# A helical minibinder for a Morganella Mor family protein

The starting design is a 75-residue helical minibinder that sits against a Mor transcription activator family protein from Morganella morganii.

Target sequence: MTDLEKVEHLLPDTLRQIAALTGYPATLKLIDAFGGTTFTFVKGLHPAGLKRLEQLSCIVGRDAAVALSAHFAGTEVYIPNAAAAMREMRNRNFITDVTSLCSRGYSRRQAVRELCPRYGFSDRIGWKLLTSVSGGGCGAVPVQSGLF

Starting binder: GPELSEEERRELAREFFRDLAAALEKARGAPSLREVFRVLRRELPPRAYREFRRLERRNPRAFRLYIRLAWEELR

Predicted complex (target, then binder):
Amino acid sequence: MTDLEKVEHLLPDTLRQIAALTGYPATLKLIDAFGGTTFTFVKGLHPAGLKRLEQLSCIVGRDAAVALSAHFAGTEVYIPNAAAAMREMRNRNFITDVTSLCSRGYSRRQAVRELCPRYGFSDRIGWKLLTSVSGGGCGAVPVQSGLF
Amino acid sequence: GPELSEEERRELAREFFRDLAAALEKARGAPSLREVFRVLRRELPPRAYREFRRLERRNPRAFRLYIRLAWEELR
């Protein structure tokens, strides 16, 4: 399964820095919760700052919250949504799942029918992704004509 | 272990950081970071103390920096 680390070349520099501080699992949670927004890392344990620290800790865990708060104390940090990285990670996971099903006896058509609903995209998108990985799919079976 | 709900995670985070803030207030007059840590170890409730120790062991440098920055904001 593809995780965020495998698509790190698609991450903005800010998110690579955060991953170096906290690891990729916590970074993914940060993107999911705050992507596209600016997060304020307060200094200290003042009552107003406690809500932000509690929110951060609930989402990324106390270890990551402490590391981020120590590093970014008193600053506002834009958290990129990482749309390119997130799309690529999802797409790679889809292709891996198709390959796995085909190795267990599924046809590519059966795998696409099974997996596209789980990934939330159309059969057309599923076939397009498989075509882009020529020779890497379910035994290199050609894409069906009606989809491209 | 079983996955904690979002509300359970939020409650646990709130409890720890509030206990830490209260204990840190008692360290306001400490002359050094070493004394701050002595006060925190003495004043933290048992559950918060276990988490304090865990965080310190997991990432001593980040944790000590975090405590120092919080202490400096009090002074």
């Amino acid at each position: 399964m593809t995780d965020l680390e495998k698509v790190e070349h698609l991450l903005p520099d800010t998110l690579r820095q955060i991953a170096a501080l906290t690891g990729y699992p916590a970074t993914l949670k940060l993107i999911d919760a705050f992507g596209g927004t600016t997060f304020t890392f307060v200094k200290g344990l003042h009552p107003a700052g406690l809500k932000r620290l509690e929110q951060l800790s609930c989402i990324v865990g106390r270890d990551a919250a402490v590391a981020l708060s120590a590093h970014f104390a008193g600053t506002e940090v834009y958290i990129p949504n990482a749309a390119a990285a997130m799309r690529e990670m999802r797409n790679r996971n889809f292709i891996t799942d198709v390959t796995s099903l085909c190795s267990r006896g599924y046809s590519r058509r059966q795998a696409v029918r099974e997996l596209c609903p789980r990934y939330g995209f159309s059969d057309r998108i599923g076939w397009k992704l498989l075509t882009s990985v020529s020779g890497g799919g379910c035994g290199a079976v050609p894409v069906q004509s009606g989809l491209f | 272990g079983p996955e904690l709900s979002e509300e359970e995670r939020r409650e646990l985070a709130r409890e720890f950081f509030r206990d830490l803030a209260a204990a840190l207030e008692k360290a306001r007059g400490a002359p050094s970071l070493r004394e701050v840590f002595r006060v925190l170890r003495r004043e933290l409730p048992p559950r918060a103390y276990r988490e304090f120790r865990r965080l310190e062991r997991r990432n001593p440098r980040a944790f000590r920096l975090y405590i120092r920055l919080a202490w400096e904001e009090l002074r």

Binder helix 1 runs past target Leu45, Leu53, Glu54 and Arg62. Helix 3 meets target Arg62, Asp63 and Val66, while helix 4 reaches from target Val66 and Ala70 to the loop at Lys43 to Leu45.

All structures and outcomes here are computed predictions, not experimental measurements. Every change is made in the binder, and each variant is compared with its parent, the best design up to that point.

## Helix 4 and the supporting framework

Q: Leu65Phe: keep or toss, going by predicted binding?

A: Toss; predicted binding is far worse. Leu65 in helix 4 rests against target Ala70, and with phenylalanine the model cannot place the binder reliably. The larger, stiffer ring may not fit there.

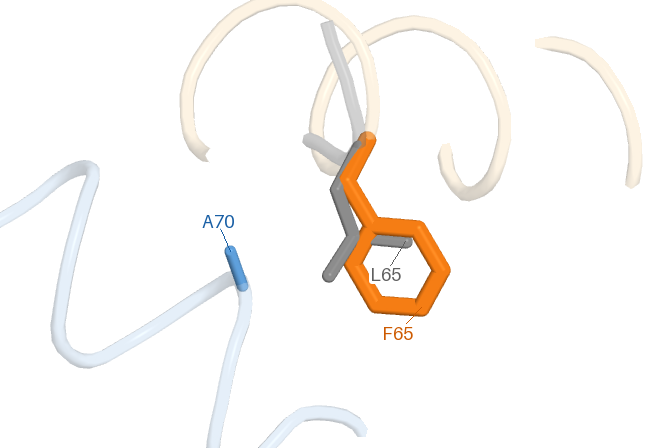
Leu65Phe beside target Ala70, with the old side chain in gray, the new one in orange and target residues in blue. Only one of the repeated predictions is pictured each time, with dashes for its possible hydrogen bonds; the text counts only contacts that most of the models share.

Q: Do Pro31Ser and Leu40Ala together strengthen the binder's modelled hold on the target?

A: Yes, they strengthen predicted binding, and this variant becomes the parent. Neither position 31, in a loop, nor position 40, in helix 2, keeps contact with the target before or after. Elsewhere, binder Phe17 gains contact with target Leu45, and binder Arg18 loses its salt bridge to target Glu54. The helices may settle differently, but the contacts give no clear explanation, and neither change can be credited alone.

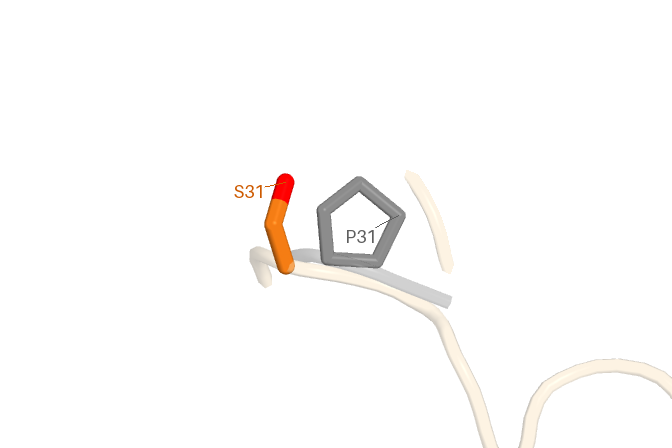
Pro31Ser, with no target residue near enough to draw.

## Charged positions along the interface

Q: Is the variant with Glu6Asp and Arg54Leu predicted to bind more strongly?

A: No, it appears to bind more weakly. Glu6 in helix 1 grazes target Cys58, and the shorter aspartate loses that touch. Arg54 in helix 3 forms a salt bridge with target Asp63 while lying near the like-charged target Arg62; leucine engages neither. Losing the bridge may outweigh any relief from repulsion, though the changes are not tested separately.

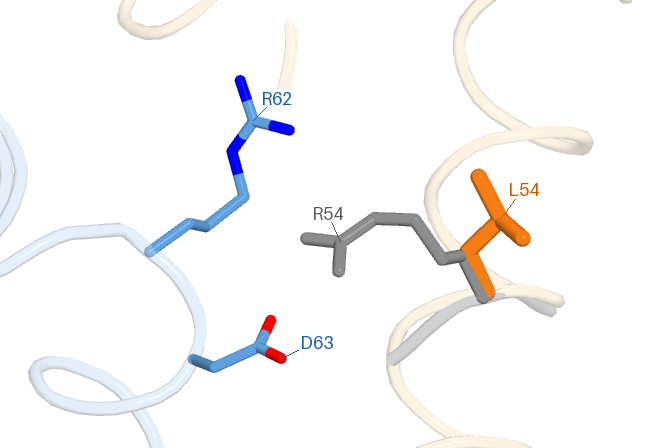
Arg54Leu near target Arg62 and Asp63.

Q: Will Ala62Val and Glu73Pro let the binder engage the target more strongly in the model?

A: No, predicted binding is much weaker. Both lie in helix 4. Position 62 trades target Ala67 for target Val66, and Pro73 only brushes target Lys43, which the glutamate lay against. The binder moves, gaining some contacts but losing the bridge from its Arg54 to target Asp63. Proline disrupts helical hydrogen bonding and valine adds bulk, so either could be responsible.

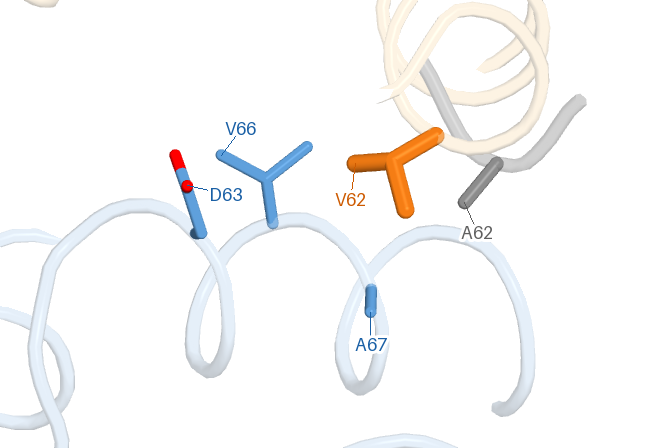
Ala62Val near target Asp63, Val66 and Ala67.

## Around target Leu45

Q: Categorise Ala70Lys by its predicted effect: affinity-enhancing, affinity-reducing or affinity-neutral.

A: Strongly affinity-reducing, as predicted. The binder's Ala70, in helix 4, nestles against target Gly44 and Leu45. With lysine, no dependable binding arrangement emerges, probably because a long, charged side chain cannot fit a space that suits a methyl group.

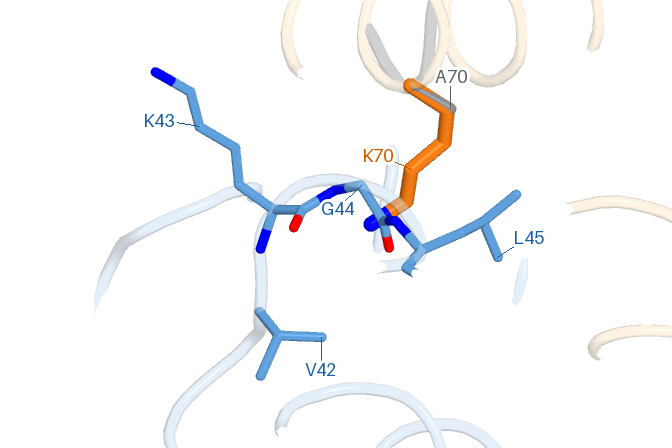
Ala70Lys laid onto the parent's pose, near target Val42, Lys43, Gly44 and Leu45.

Q: Does Leu24Glu leave predicted binding better or worse than the parent's?

A: Far worse in the model. Leu24 in helix 1 touches target Leu45 only lightly, yet the glutamate variant has no well-defined position on the target. A charge may be costly beside this hydrophobic patch, or the leucine may help hold the binder's own helices together.

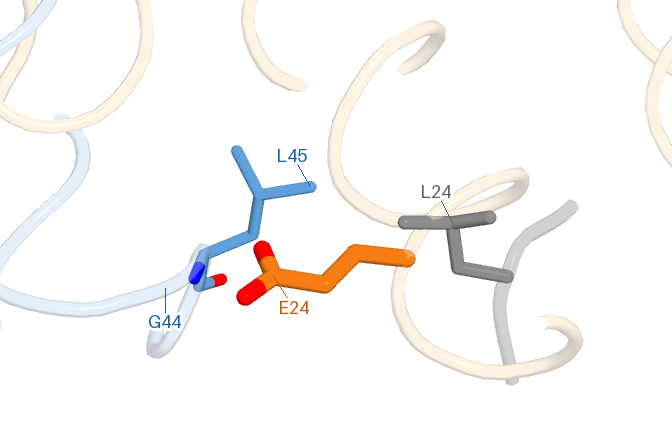
Leu24Glu laid onto the parent's pose, near target Gly44 and Leu45.

Q: Tyr66Phe: keep or toss, on modelled binding?

A: Keep; predicted binding improves, and this is the new parent. Tyr66 in helix 4 contacts target Leu45, Val66 and Ser69. Phenylalanine retains these and reaches target Leu53, as the tyrosine does in the starting design, while binder Phe17 gives up target Leu45. Removing the hydroxyl plausibly avoids burying a polar group among greasy side chains.

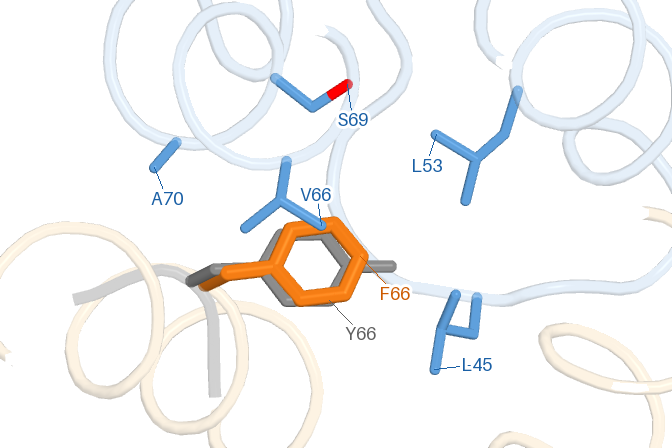
Tyr66Phe among target Leu45, Leu53, Val66, Ser69 and Ala70.

Q: Do Arg14Ala and Glu73Ala tighten the predicted grip on the target?

A: No, predicted binding stays roughly where it was, so the parent stands. Position 14 in helix 1 still meets target Glu54 as alanine. Glu73 contacts target His46 and forms a salt bridge with target Lys43, whereas Ala73 merely skims target Gly44 and His46. That bridge seems dispensable, at least in this pairing.

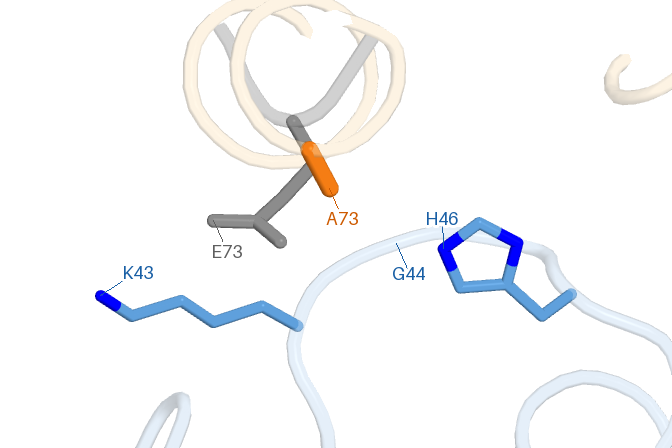
Glu73Ala near target Lys43, Gly44 and His46.

Q: Is the variant with Leu20Pro and Lys26Leu expected to bind more strongly?

A: No, it appears to bind far more weakly. Both lie in helix 1, where Leu20 leans on target Leu45 and Lys26 makes no lasting target contact. The model finds no trustworthy docking for the variant. Proline in the middle of a contact helix is the likelier cause, but it is not isolated.

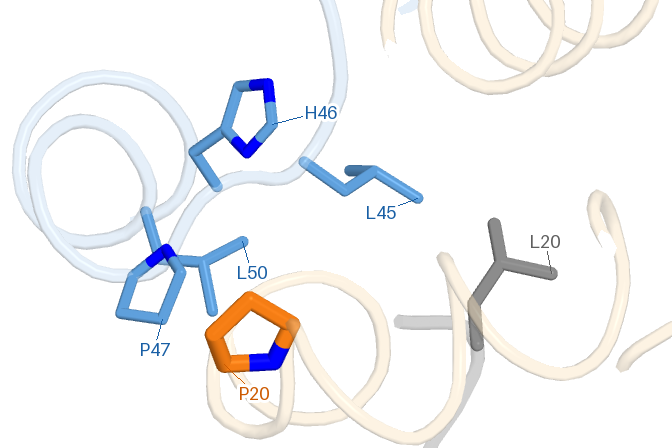
Leu20Pro laid onto the parent's pose, near target Leu45, His46, Pro47 and Leu50.

## The rim of the site

Q: Will Leu69Phe give stronger modelled engagement?

A: No, predicted binding is about as strong, and the parent is retained. Leu69 in helix 4 contacts target Ala70, while phenylalanine reaches target Lys43 and Ala73 instead. Binder Ala62 also loses target Ala67. The ring seems to find room by exchanging one set of neighbours for another.

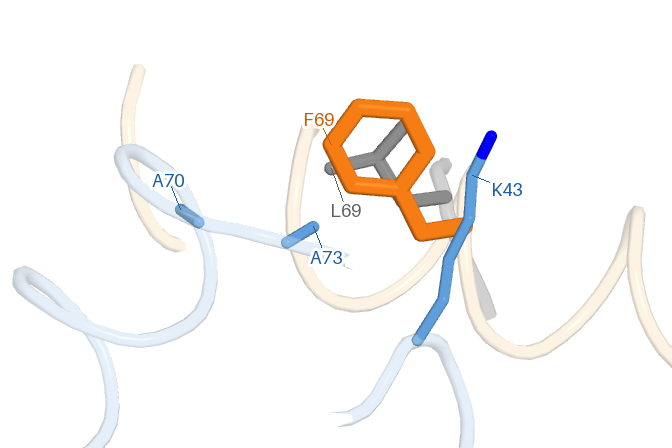
Leu69Phe near target Lys43, Ala70 and Ala73.

Q: Is Ala13Gln predicted to be affinity-enhancing, affinity-reducing or affinity-neutral?

A: Affinity-neutral in the model, so it is not carried forward. Ala13 in helix 1 grazes target Glu54, Ser57, Cys58 and Arg62. Glutamine lies against target Ser57 and Cys58 and hydrogen-bonds to target Ser57 and Arg62. These bonds may only repay the cost of taking polar groups out of water.

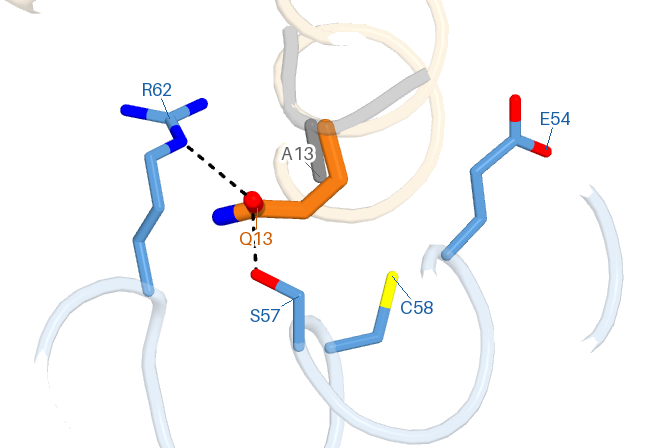
Ala13Gln near target Glu54, Ser57, Cys58 and Arg62.

## Around target Arg62 and Asp63

Q: Tell me whether Phe16Leu with Phe17Ala leaves predicted binding better or worse.

A: Much worse, by prediction. In helix 1, Phe16 lies against target Arg62, and Phe17 against target Leu53, Ser57 and Arg62. Without both rings, the binder's placement becomes uncertain. Lost hydrophobic surface is a likely reason, though the share of each change is unknown.

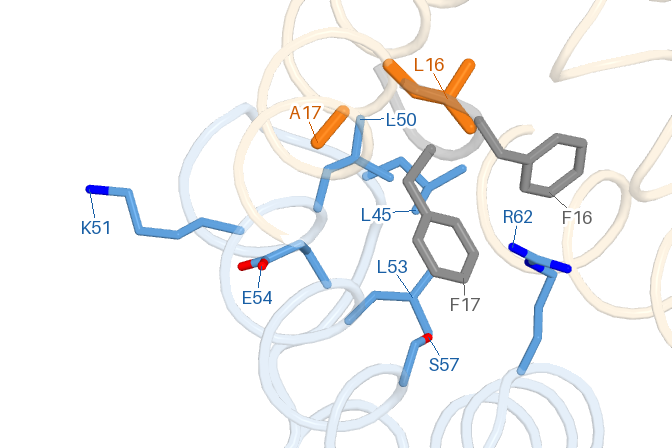
Phe16Leu and Phe17Ala near target Leu45, Leu53, Ser57 and Arg62.

Q: Arg58His: keep or toss, as far as predicted binding goes?

A: Either; predicted binding is essentially unaffected, and the parent stays. Arg58 in helix 3 forms a salt bridge with target Asp63. Histidine sits against the same aspartate and hydrogen-bonds to it, suggesting that a full positive charge is unnecessary here.

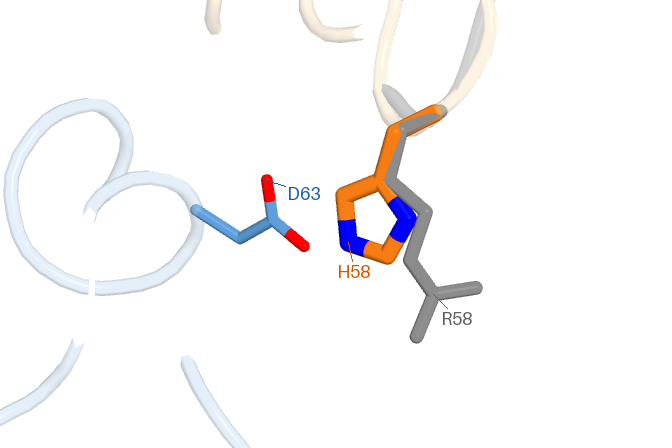
Arg58His beside target Asp63.

Q: Does Phe16Gln strengthen the computed hold on the target?

A: No, predicted binding gets weaker. Glutamine replaces the ring's contact with target Arg62 by a hydrogen bond to it. An aromatic face can cover an arginine's long chain and attract its charge, which is probably worth more here than the polar bond.

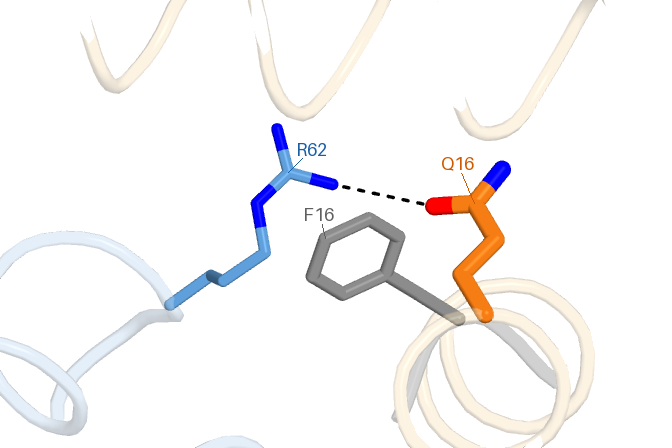
Phe16Gln beside target Arg62.

Q: Is the Leu55Tyr variant predicted to bind more strongly?

A: No, it appears to bind far more weakly. Leu55 in helix 3 fits against target Arg62, Asp63 and Val66. Tyrosine keeps those contacts and hydrogen-bonds to the backbone of target Arg62. Binder Ala13 and Arg14 gain interactions too, but binder Phe16 loses target Arg62 and Phe17 loses target Ser57. The bulkier side chain seems to unseat these rings.

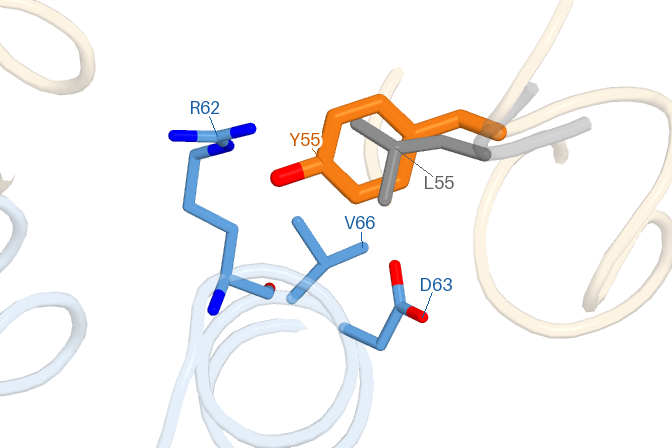
Leu55Tyr against target Arg62, Asp63 and Val66.

Q: Will Arg58Ile let the binder engage more strongly in the model?

A: No, it is expected to bind about as strongly, leaving the parent in place. The salt bridge to target Asp63 dwindles to a faint touch. Since isoleucine offers neither charge nor a hydrogen bond, this position apparently contributes little.

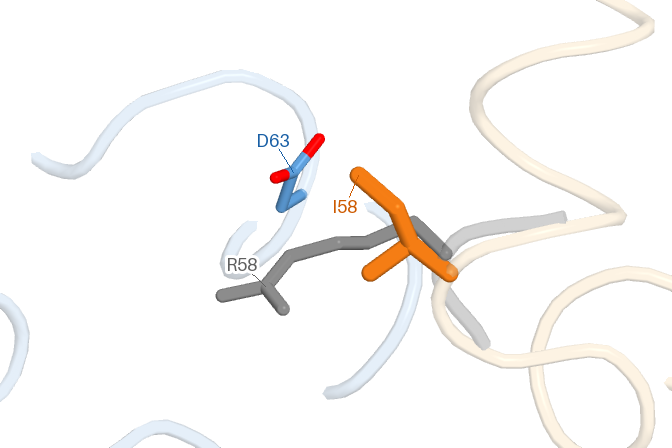
Arg58Ile beside target Asp63.

Q: How would you categorise the predicted effect of Phe17His with Arg58Phe on affinity?

A: Affinity-reducing, according to the model. His17 keeps target Leu53 and hydrogen-bonds to target Ser57, but loses target Arg62. Phe58 rests on target Asp63 without a salt bridge, and binder Phe63 gains target Val66. Because position 58 tolerates other changes, the smaller, more polar ring at 17 is the likelier cause, although it is not tested alone.

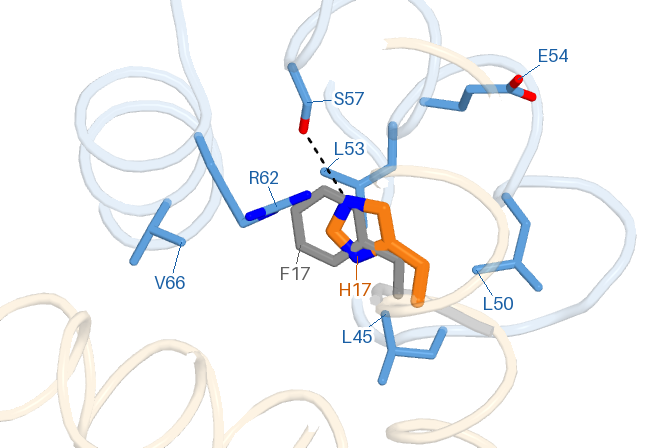
Phe17His near target Leu45, Leu53, Ser57 and Arg62.

## The whole interface

The best design carries Pro31Ser, Leu40Ala and Tyr66Phe. It is predicted to bind far better than the start, with a confidently modelled interface.

Final binder: GPELSEEERRELAREFFRDLAAALEKARGASSLREVFRVARRELPPRAYREFRRLERRNPRAFRLFIRLAWEELR

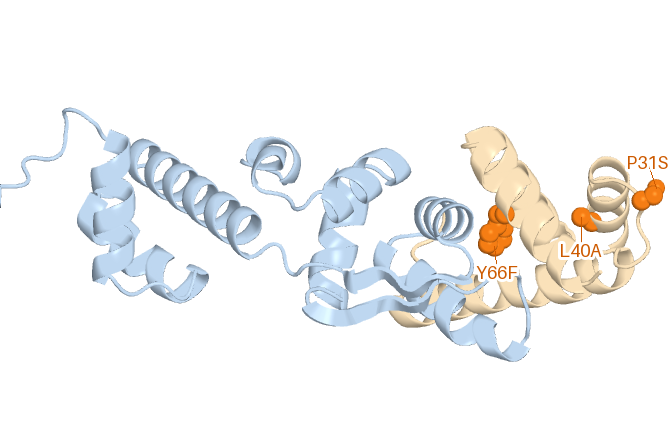
The final complex, with the target in pale blue, the binder in pale orange and the side chains of Pro31Ser, Leu40Ala and Tyr66Phe as orange spheres.

The predictions favor hydrophobic coverage of target Leu45, Leu53 and Val66, with aromatic contact along target Arg62. On the binder, that means phenylalanine at 66 and 16, and probably at 17. They also favor leucine at 24, 55 and 65, probably at 20 too, and a small residue at 70 against the target's loop.

Binder Arg54 may be worth keeping for its bridge to target Asp63. Positions 13, 58 and 69 accept some substitutions without predicted gain, as do 14 and 73 when changed to alanine together.

The predictions argue against larger rings at binder positions 55 and 65, glutamate at 24, lysine at 70 and, tentatively, proline within the contact helices. None of the variants that add a hydrogen bond to the target improves predicted binding, so a close hydrophobic fit appears to matter more.